# Mutating an antibody Fv against an ACT domain-containing protein

The target was an ACT domain-containing protein from the Telluria group, possibly represented here by a single domain.

Target sequence: MPIPAPPRYSGSMELHEKIFRLRVERDVATATMETVLAVLRRGGLGLHSLSMAPGRHGVDVHVRVQADAPEPLLLCRLRLCNIIGVLKIRELPSAPDRRT

Starting antibody Fv, with heavy and light variable domains: VH: EVQLVESGAEVKKPGASVKVSCKASGYTFTNYLMHWVRQAPGQRLEWMGWILPNGGITKYSQKFQDRVTITRDTSASTAYMELSSLRSEDTAIYYCARPPDSAYYGGVYLVNYGLHYWGQGTLVTVSS VL: QSALTQPASVSGSPGQSITISCTGTSSDVDYLNFVSWFQQHPGKAPKLMLYDVSTRPSGVSSRFSGSKSGNTASLTISGLQAEDEADYYCSSKGEGQTVVFGGGTKLTVL

The two are predicted to dock like this:
């Protein structure tokens, strides 16, 4: 931790994070994922990671999203829930931080 | 200005079908869901289904899914609701309705459950 | 069917505040985030008064406000006026991106 990044301001610079698991309808998965990414971008959210794999009842998508406050993450969940082609959404527990 | 203009009143016999149209103007028809909602005399509002005109994806109420078909003609900016096997209980005013402007979000179609713009309603009477 | 329960009727006098409740069956906590409220006068199409719990469309009086707590959404009308006498419906998200309406509440202004 060298000369610190000087602008970590109290409160407003805290990193908040959520992991969402989406079940996406297979036949519209590409368009649905474009929409997921558009919601993240327009919400000003950080995309940490995104993975997709085939599932039994659709496409399973895990997205890790970051923001400077908790409210944008709540709005994100609400918007993702309403995307046509998102069949289910669940919030997963965060993994412990493993940075050394 | 957003307008939704529905087809005229209809009188049908039991067992027939009815197809109500809803012509949209004042906005890009393919950007917003179109919902269909009915109301029998003195009764509550009942949601029947919606269509996304871009691509034609539909969702139906479980109550109506065996008898309702919602379609659209994008070149005419018109949605349609067809209800088959009519009974006297289907006597109602049938409305088309569109979500608020916020339901379209920069190329994103949201299923917001507000219904801001309404057609004038189409009375369908089913009698012997 | 997910059900939304409203009282059948409420009443108030001019100038008072009244509240109409809309209570959902509970297991999907997200569905009450999408509550809308409609006013309907006899012979007219419904008018959207609130959506997304508390958002007022342009042209709706600030006398109409919305909130939610637990499994209940509420419409509050302050400064009650004779013209507020109407039927009021809530709606919300149902299963599978469907829509559910409440049974309606008749508001009488005494």
């Amino acid at each position: 931790m060298p000369i610190p990044a000087p602008p970590r301001y109290s409160g407003s610079m805290e990193l908040h994070e959520k992991i969402f698991r989406l079940r996406v309808e297979r036949d519209v998965a590409t368009a649905t994922m474009e929409t997921v990414l558009a919601v993240l971008r327009r919400g000003g959210l950080g995309l940490h990671s995104l993975s997709m794999a085939p599932g039994r009842h659709g496409v399973d998508v895990h997205v890790r999203v970051q923001a400077d406050a908790p409210e944008p993450l709540l709005l994100c969940r609400l918007r993702l829930c309403n995307i046509i082609g998102v069949l289910k959404i669940r919030e997963l527990p965060s993994a412990p931080d493993r940075r050394t | 200005e957003v307008q939704l203009v529905e087809s005229g009143a209809e009188v049908k016999k039991p067992g027939a079908s009815v197809k109500v149209s809803c012509k949209a103007s004042g906005y890009t028809f393919t950007n917003y869901l179109m919902h269909w909602v009915r109301q029998a005399p003195g009764q509550r509002l009942e949601w029947m289904g919606w269509i996304l005109p871009n691509g034609g994806i539909t969702k139906y109420s479980q109550k109506f899914q065996d008898r309702v078909t919602i379609t659209r003609d994008t070149s005419a900016s018109t949605a349609y609701m067809e209800l088959s096997s009519l009974r006297s209980e289907d006597t109602a005013i049938y409305y088309c309705a569109r979500p608020p402007d916020s339901a379209y979000y920069g190329g994103v179609y949201l299923v917001n459950y507000g219904l801001h713009y309404w057609g004038q309603g189409t009375l369908v009477t089913v009698s012997s | 069917q997910s059900a939304l329960t409203q009282p059948a009727s409420v009443s108030g006098s001019p100038g008072q505040s009244i509240t109409i409740s809309c209570t959902g069956t509970s297991s999907d906590v997200d569905y009450l985030n999408f509550v809308s409220w409609f006013q309907q006068h006899p012979g007219k199409a419904p008018k959207l008064m609130l959506y997304d719990v508390s958002t007022r469309p342009s042209g709706v009086s600030s006398r109409f406000s919305g909130s939610k707590s637990g499994n209940t959404a509420s419409l509050t009308i302050s400064g009650l006026q004779a013209e507020d006498e109407a039927d009021y419906y809530c709606s919300s998200k149902g299963e599978g991106q469907t829509v559910v309406f409440g049974g309606g509440t008749k508001l009488t202004v005494l």

The site spanned two helical stretches of the target, one including Thr35 and Arg42 and the other running from Arg77 to Asn82, plus the loop from Ile83 to Val86. Antibody residues are marked heavy or light and numbered sequentially along each chain. All structures and changes in binding described here came from computation, not experiment. Each variant was compared with its parent, the best design up to that point.

## 1. Light D30K

Light Asp30, in CDR-L1, formed a salt bridge with target Arg77. Lysine in its place was predicted to diminish binding, and the parent was kept. The variant could not be placed reliably on the target, but reversing the charge probably turned an attraction into a repulsion.

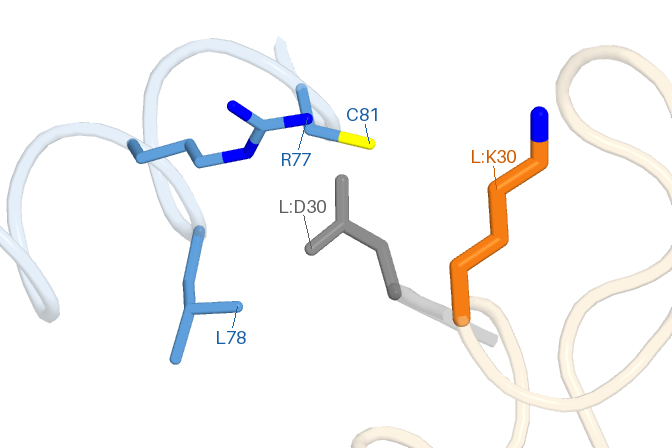
Light D30K overlaid on the parent's pose near target Arg77, Leu78 and Cys81, with the old side chain gray, the new one orange and target residues blue. These views use one predicted model apiece and draw its polar contacts as dashes; the discussion ignores those that don't recur across predictions.

## 2. Heavy Y109F and light K93V

Heavy Tyr109, in CDR-H3, grazed target Asn82, Ile83 and Ile84, while light Lys93, in CDR-L3, rested against target Cys81. The pair underperformed in silico and was dropped. No dependable structure emerged, and losing either the tyrosine's hydroxyl or the lysine's reach and charge could have been responsible.

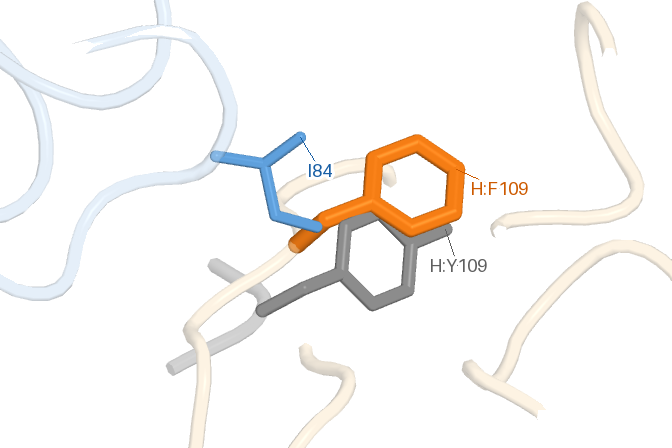
Heavy Y109F beside target Ile84.

## 3. Light K93R

Light Lys93, the neighbor of target Cys81, next became arginine. The mutation was predicted to be tolerated, without displacing the parent. Arginine still lay against Cys81 and hydrogen-bonded to the target backbone at Cys81, Val86 and Leu87, while the heavy Val111 backbone gained a bond to target Asn82. The cost of stripping water from these polar groups may have offset the new bonds.

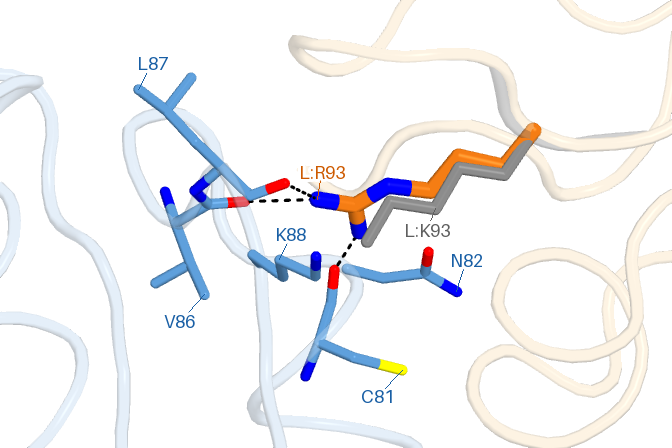
Light K93R near target Cys81, Val86 and Leu87, with the parent overlaid on the variant's pose.

## 4. Heavy L33I

Heavy Leu33, in CDR-H1, only just reached target Ile84. Isoleucine left predicted binding essentially unchanged and was not adopted. Its contact with Ile84 was equally faint, suggesting that rearranging the same atoms did nothing to close the gap.

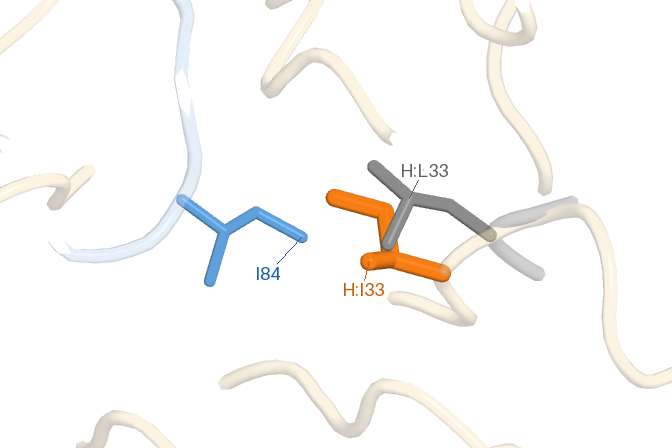
Heavy L33I beside target Ile84.

## 5. Heavy I57F and light K93N

Heavy Ile57, in CDR-H2, leaned on target Val28, and light Lys93 on target Cys81. Mutating both gave a predicted loss, so the parent stayed. The variant's pose was uncertain. The ring may have crowded its neighbors, or asparagine may have been too short to stand in for lysine.

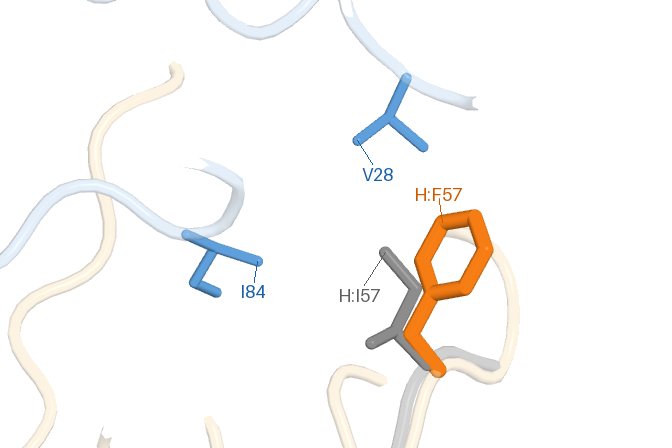
Heavy I57F overlaid on the parent's pose near target Val28 and Ile84.

## 6. Heavy Y105E and light K93Y

Heavy Tyr105, in CDR-H3, lay against target Arg42, while light Lys93 met target Cys81. This combination was predicted to impair binding and was discarded. Glutamate can pair with arginine, but no reliable model showed whether it did. Removing a broad ring at one position or introducing one at the other might explain the result.

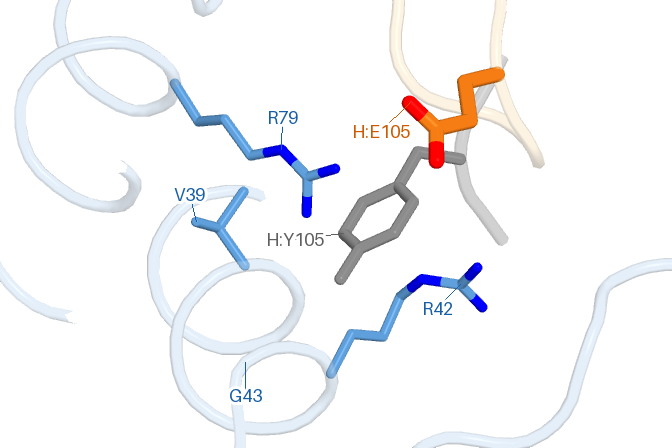
Heavy Y105E among target Val39, Arg42 and Arg79.

## 7. Heavy V111L and heavy Y113Q

In CDR-H3, heavy Val111 shared a backbone-to-backbone hydrogen bond with target Asn82 and touched target Ile84, while heavy Tyr113 skimmed Asn82. The variant roughly matched the parent in silico and was not retained. Leucine kept valine's contacts and added packing and another backbone bond to Asn82, which also gained a bond from heavy Asn112. These extra contacts did not explain the flat result.

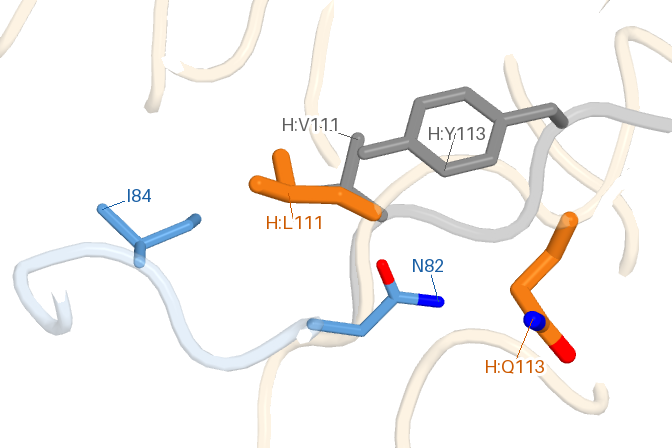
Heavy V111L and Y113Q near target Asn82 and Ile84.

## 8. Light Q97W

Light Gln97, in CDR-L3, hydrogen-bonded to the backbone of target Ile83. Tryptophan was predicted to be damaging, and glutamine remained. Although the new geometry was unresolved, a bulky, rigid indole seemed a poor substitute for a flexible amide bonding to a loop's backbone.

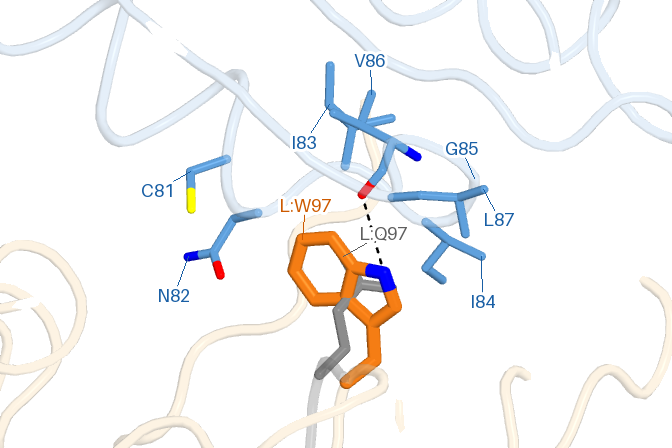
Light Q97W beside target residues Cys81 through Leu87.

## 9. Light D30Y and light F34L

Within CDR-L1, light Asp30 paired with target Arg77, and light Phe34 covered target Leu78 and Asn82. A predicted loss followed, leaving the parent in place. There was no trustworthy pose to inspect. Removing the negative charge plausibly contributed, as with D30K, though trading the ring for a smaller side chain could also have mattered.

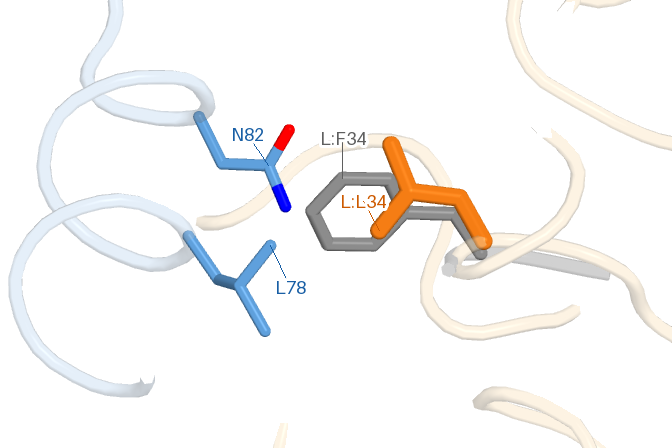
Light F34L overlaid on the parent's pose near target Leu78 and Asn82.

## 10. Heavy V111I

Heavy Val111, which bonded to the target's Asn82 backbone and touched Ile84, was now mutated alone. The variant outperformed the parent in silico and became the new parent. Isoleucine preserved those contacts and added packing and a further backbone bond to Asn82, while the heavy Gly106 backbone gained a bond to target Arg42.

Isoleucine may have filled more space while retaining valine's beta branching, which favors an extended backbone. Leucine had made similar contacts without a predicted gain, but the accompanying Y113Q clouded that comparison.

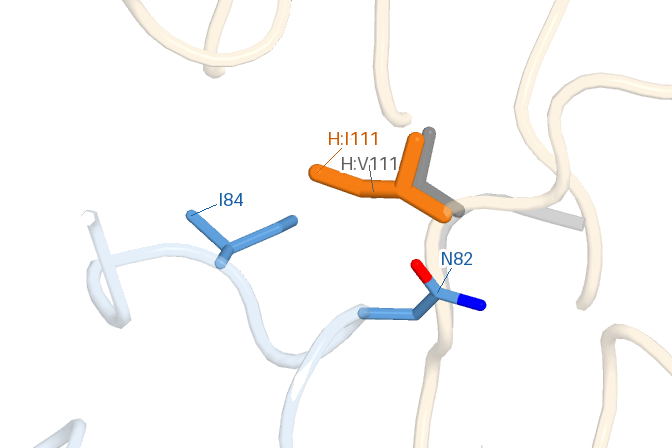
Heavy V111I beside target Asn82 and Ile84.

## 11. Heavy Y105M

In this parent, heavy Tyr105 lay against target Arg42 and Arg79 and hydrogen-bonded to the latter. Methionine was predicted to be tolerated but was not carried forward. It lost the Arg79 contacts, stayed against Arg42 and bonded to it through the backbone, while heavy Tyr113 settled against target Asn82. These exchanges may have balanced out.

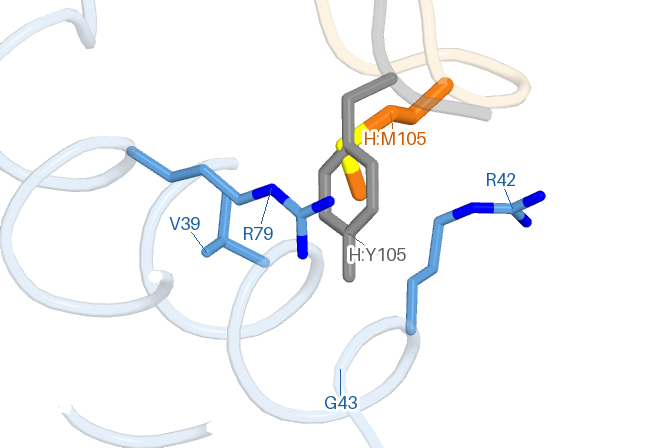
Heavy Y105M among target Val39, Arg42 and Arg79.

## 12. Heavy Y113S and light D30G

Heavy Tyr113 brushed target Asn82, and light Asp30 held its salt bridge to target Arg77. Shrinking both produced a large predicted loss, and neither mutation was kept. The complex could not be modelled with confidence. Glycine removed the charge and may have loosened CDR-L1, but serine's share of the loss could not be separated out.

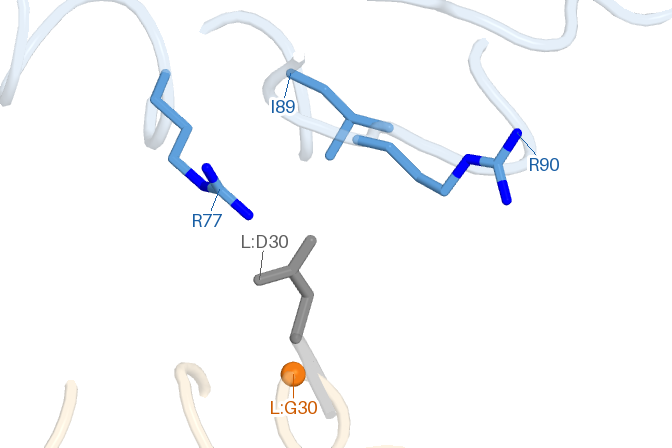
Light D30G overlaid on the parent's pose near target Arg77, Ile89 and Arg90.

## 13. Heavy D101G and heavy V108Y

In CDR-H3, heavy Asp101 had no consistent target contact, and heavy Val108 only grazed target Thr35, Ala38, Val39 and Arg42. Together the mutations were predicted to boost binding greatly, and both entered the parent.

Heavy Tyr108 lay across target Glu34, Thr35 and Ala38, while heavy Gly101 remained without a steady partner. Light Lys93 gained a hydrogen bond to target Asn82, although heavy Gly106 lost its bond to Arg42 and heavy Leu110 its packing against Asn82. The ring probably covered helical surface that valine could scarcely reach, but glycine might also have helped by reshaping the loop.

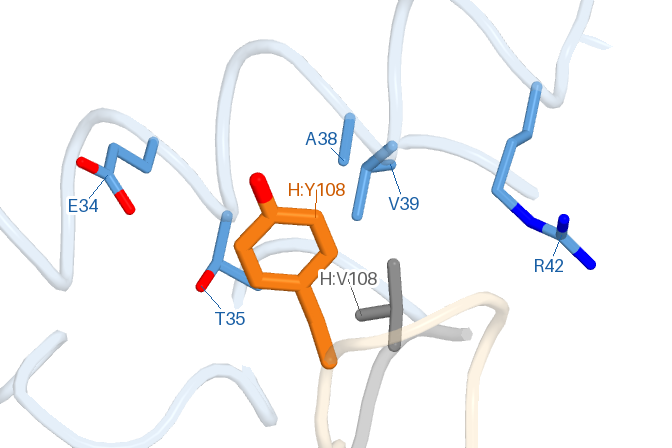
Heavy V108Y beside target Glu34, Thr35, Ala38, Val39 and Arg42.

## 14. Heavy L33F

Heavy Leu33 by now made no persistent contact with the target. Phenylalanine was predicted to improve binding, and this variant became the parent. The ring packed against target Ile84, apparently spanning a gap to this hydrophobic side chain that neither leucine nor isoleucine had filled.

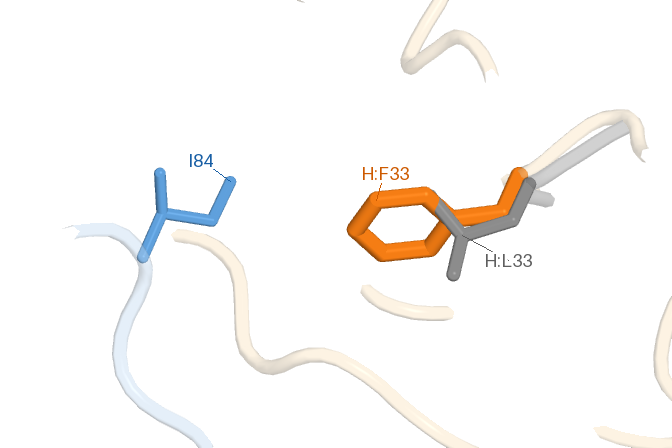
Heavy L33F beside target Ile84.

## 15. Light E95V and light Q97H

In CDR-L3, light Glu95 lacked a steady target partner, whereas light Gln97 bonded to the target backbone at Ile83, Gly85 and Val86. The predicted effect was neutral, so the parent stood.

Valine also found no partner. Histidine bonded to the target backbone at Ile83, Ile84 and Val86 and rested on Ile84, suggesting that a compact polar ring could do glutamine's job where tryptophan could not. Elsewhere, heavy Ile111 gained a backbone bond to target Asn82, and heavy Lys59 lost a salt bridge with target Glu25.

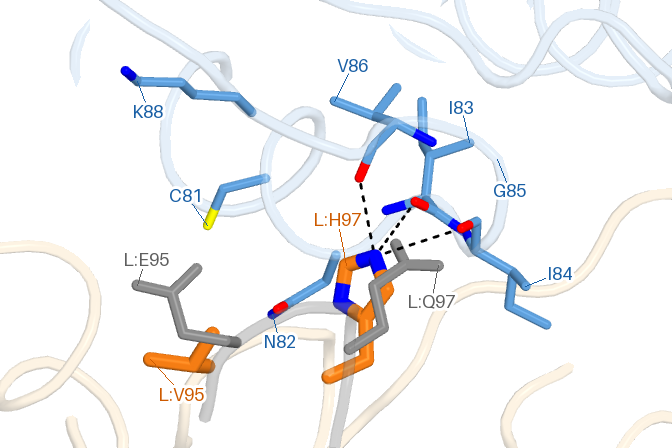
Light Q97H and E95V with target Cys81 through Val86 and Lys88.

## 16. Heavy Y108S

Heavy Tyr108 covered target Glu34, Thr35 and Ala38. With serine there, the variant underperformed in silico, and tyrosine was retained. Serine touched and hydrogen-bonded to Thr35 but lost the other two contacts, while heavy Ile111 gained a backbone bond to target Asn82. Broad coverage of the helix therefore seemed more valuable than the added hydrogen bonds.

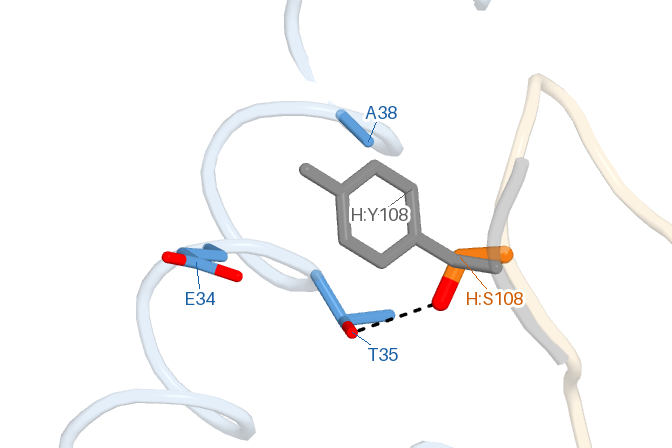
Heavy Y108S beside target Glu34, Thr35 and Ala38.

## 17. Heavy Y113R and light D28L

Heavy Tyr113 made glancing contact with target Asn82, and light Asp28, in CDR-L1, formed a salt bridge with target Arg77. The pair was predicted to diminish binding and was set aside. Arginine hydrogen-bonded to Asn82, but leucine made no stable contact. Light Lys93 lost its bond to Asn82, and light Gln97 exchanged a bond to the target's Gly85 backbone for one to Cys81. The missing salt bridge was a plausible cause, though neither mutation was tested alone.

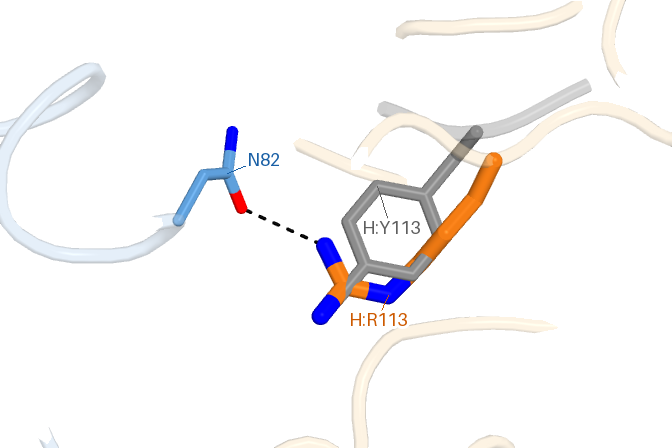
Heavy Y113R beside target Asn82.

## The resulting design

The best design was variant 14, carrying heavy L33F, D101G, V108Y and V111I with an unchanged light chain. It far outperformed the starting Fv in silico, and its interface was modelled with confidence.

Final sequence: VH: EVQLVESGAEVKKPGASVKVSCKASGYTFTNYFMHWVRQAPGQRLEWMGWILPNGGITKYSQKFQDRVTITRDTSASTAYMELSSLRSEDTAIYYCARPPGSAYYGGYYLINYGLHYWGQGTLVTVSS VL: QSALTQPASVSGSPGQSITISCTGTSSDVDYLNFVSWFQQHPGKAPKLMLYDVSTRPSGVSSRFSGSKSGNTASLTISGLQAEDEADYYCSSKGEGQTVVFGGGTKLTVL

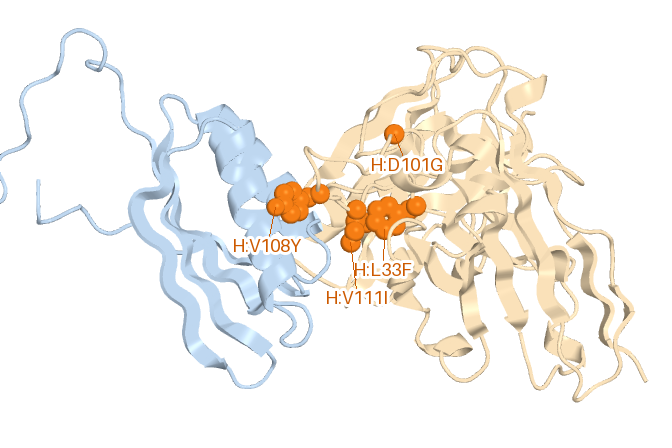
The final complex, with the target pale blue, the antibody pale orange and the side chains that differ from the start as orange spheres.

## What this target wants from a binder

The predictions favored hydrophobic coverage of target Ile84, supplied by an aromatic ring at heavy 33 and isoleucines at heavy 57 and 111, the last also bonding to the Asn82 backbone. Along the target helix from Glu34 to Arg42, they favored a broad ring at heavy 108, modelled alongside heavy Gly101, and tyrosine or methionine at heavy 105. Heavy Leu110 covered target Arg79 and Ile83, while light Phe34 covered Leu78, Cys81 and Asn82.

On the polar side, the models favored aspartates at light 28 and 30 facing target Arg77, a long basic side chain at light 93, and glutamine or histidine at light 97 for the target loop's backbone.

The clearest things to avoid were lysine at light 30, tryptophan at light 97 and a small side chain at heavy 108. Other replacements of the two aspartates, and uncharged residues at light 93, were also disfavored, though only in paired mutations. Extra hydrogen bonds alone did not reliably bring a predicted gain.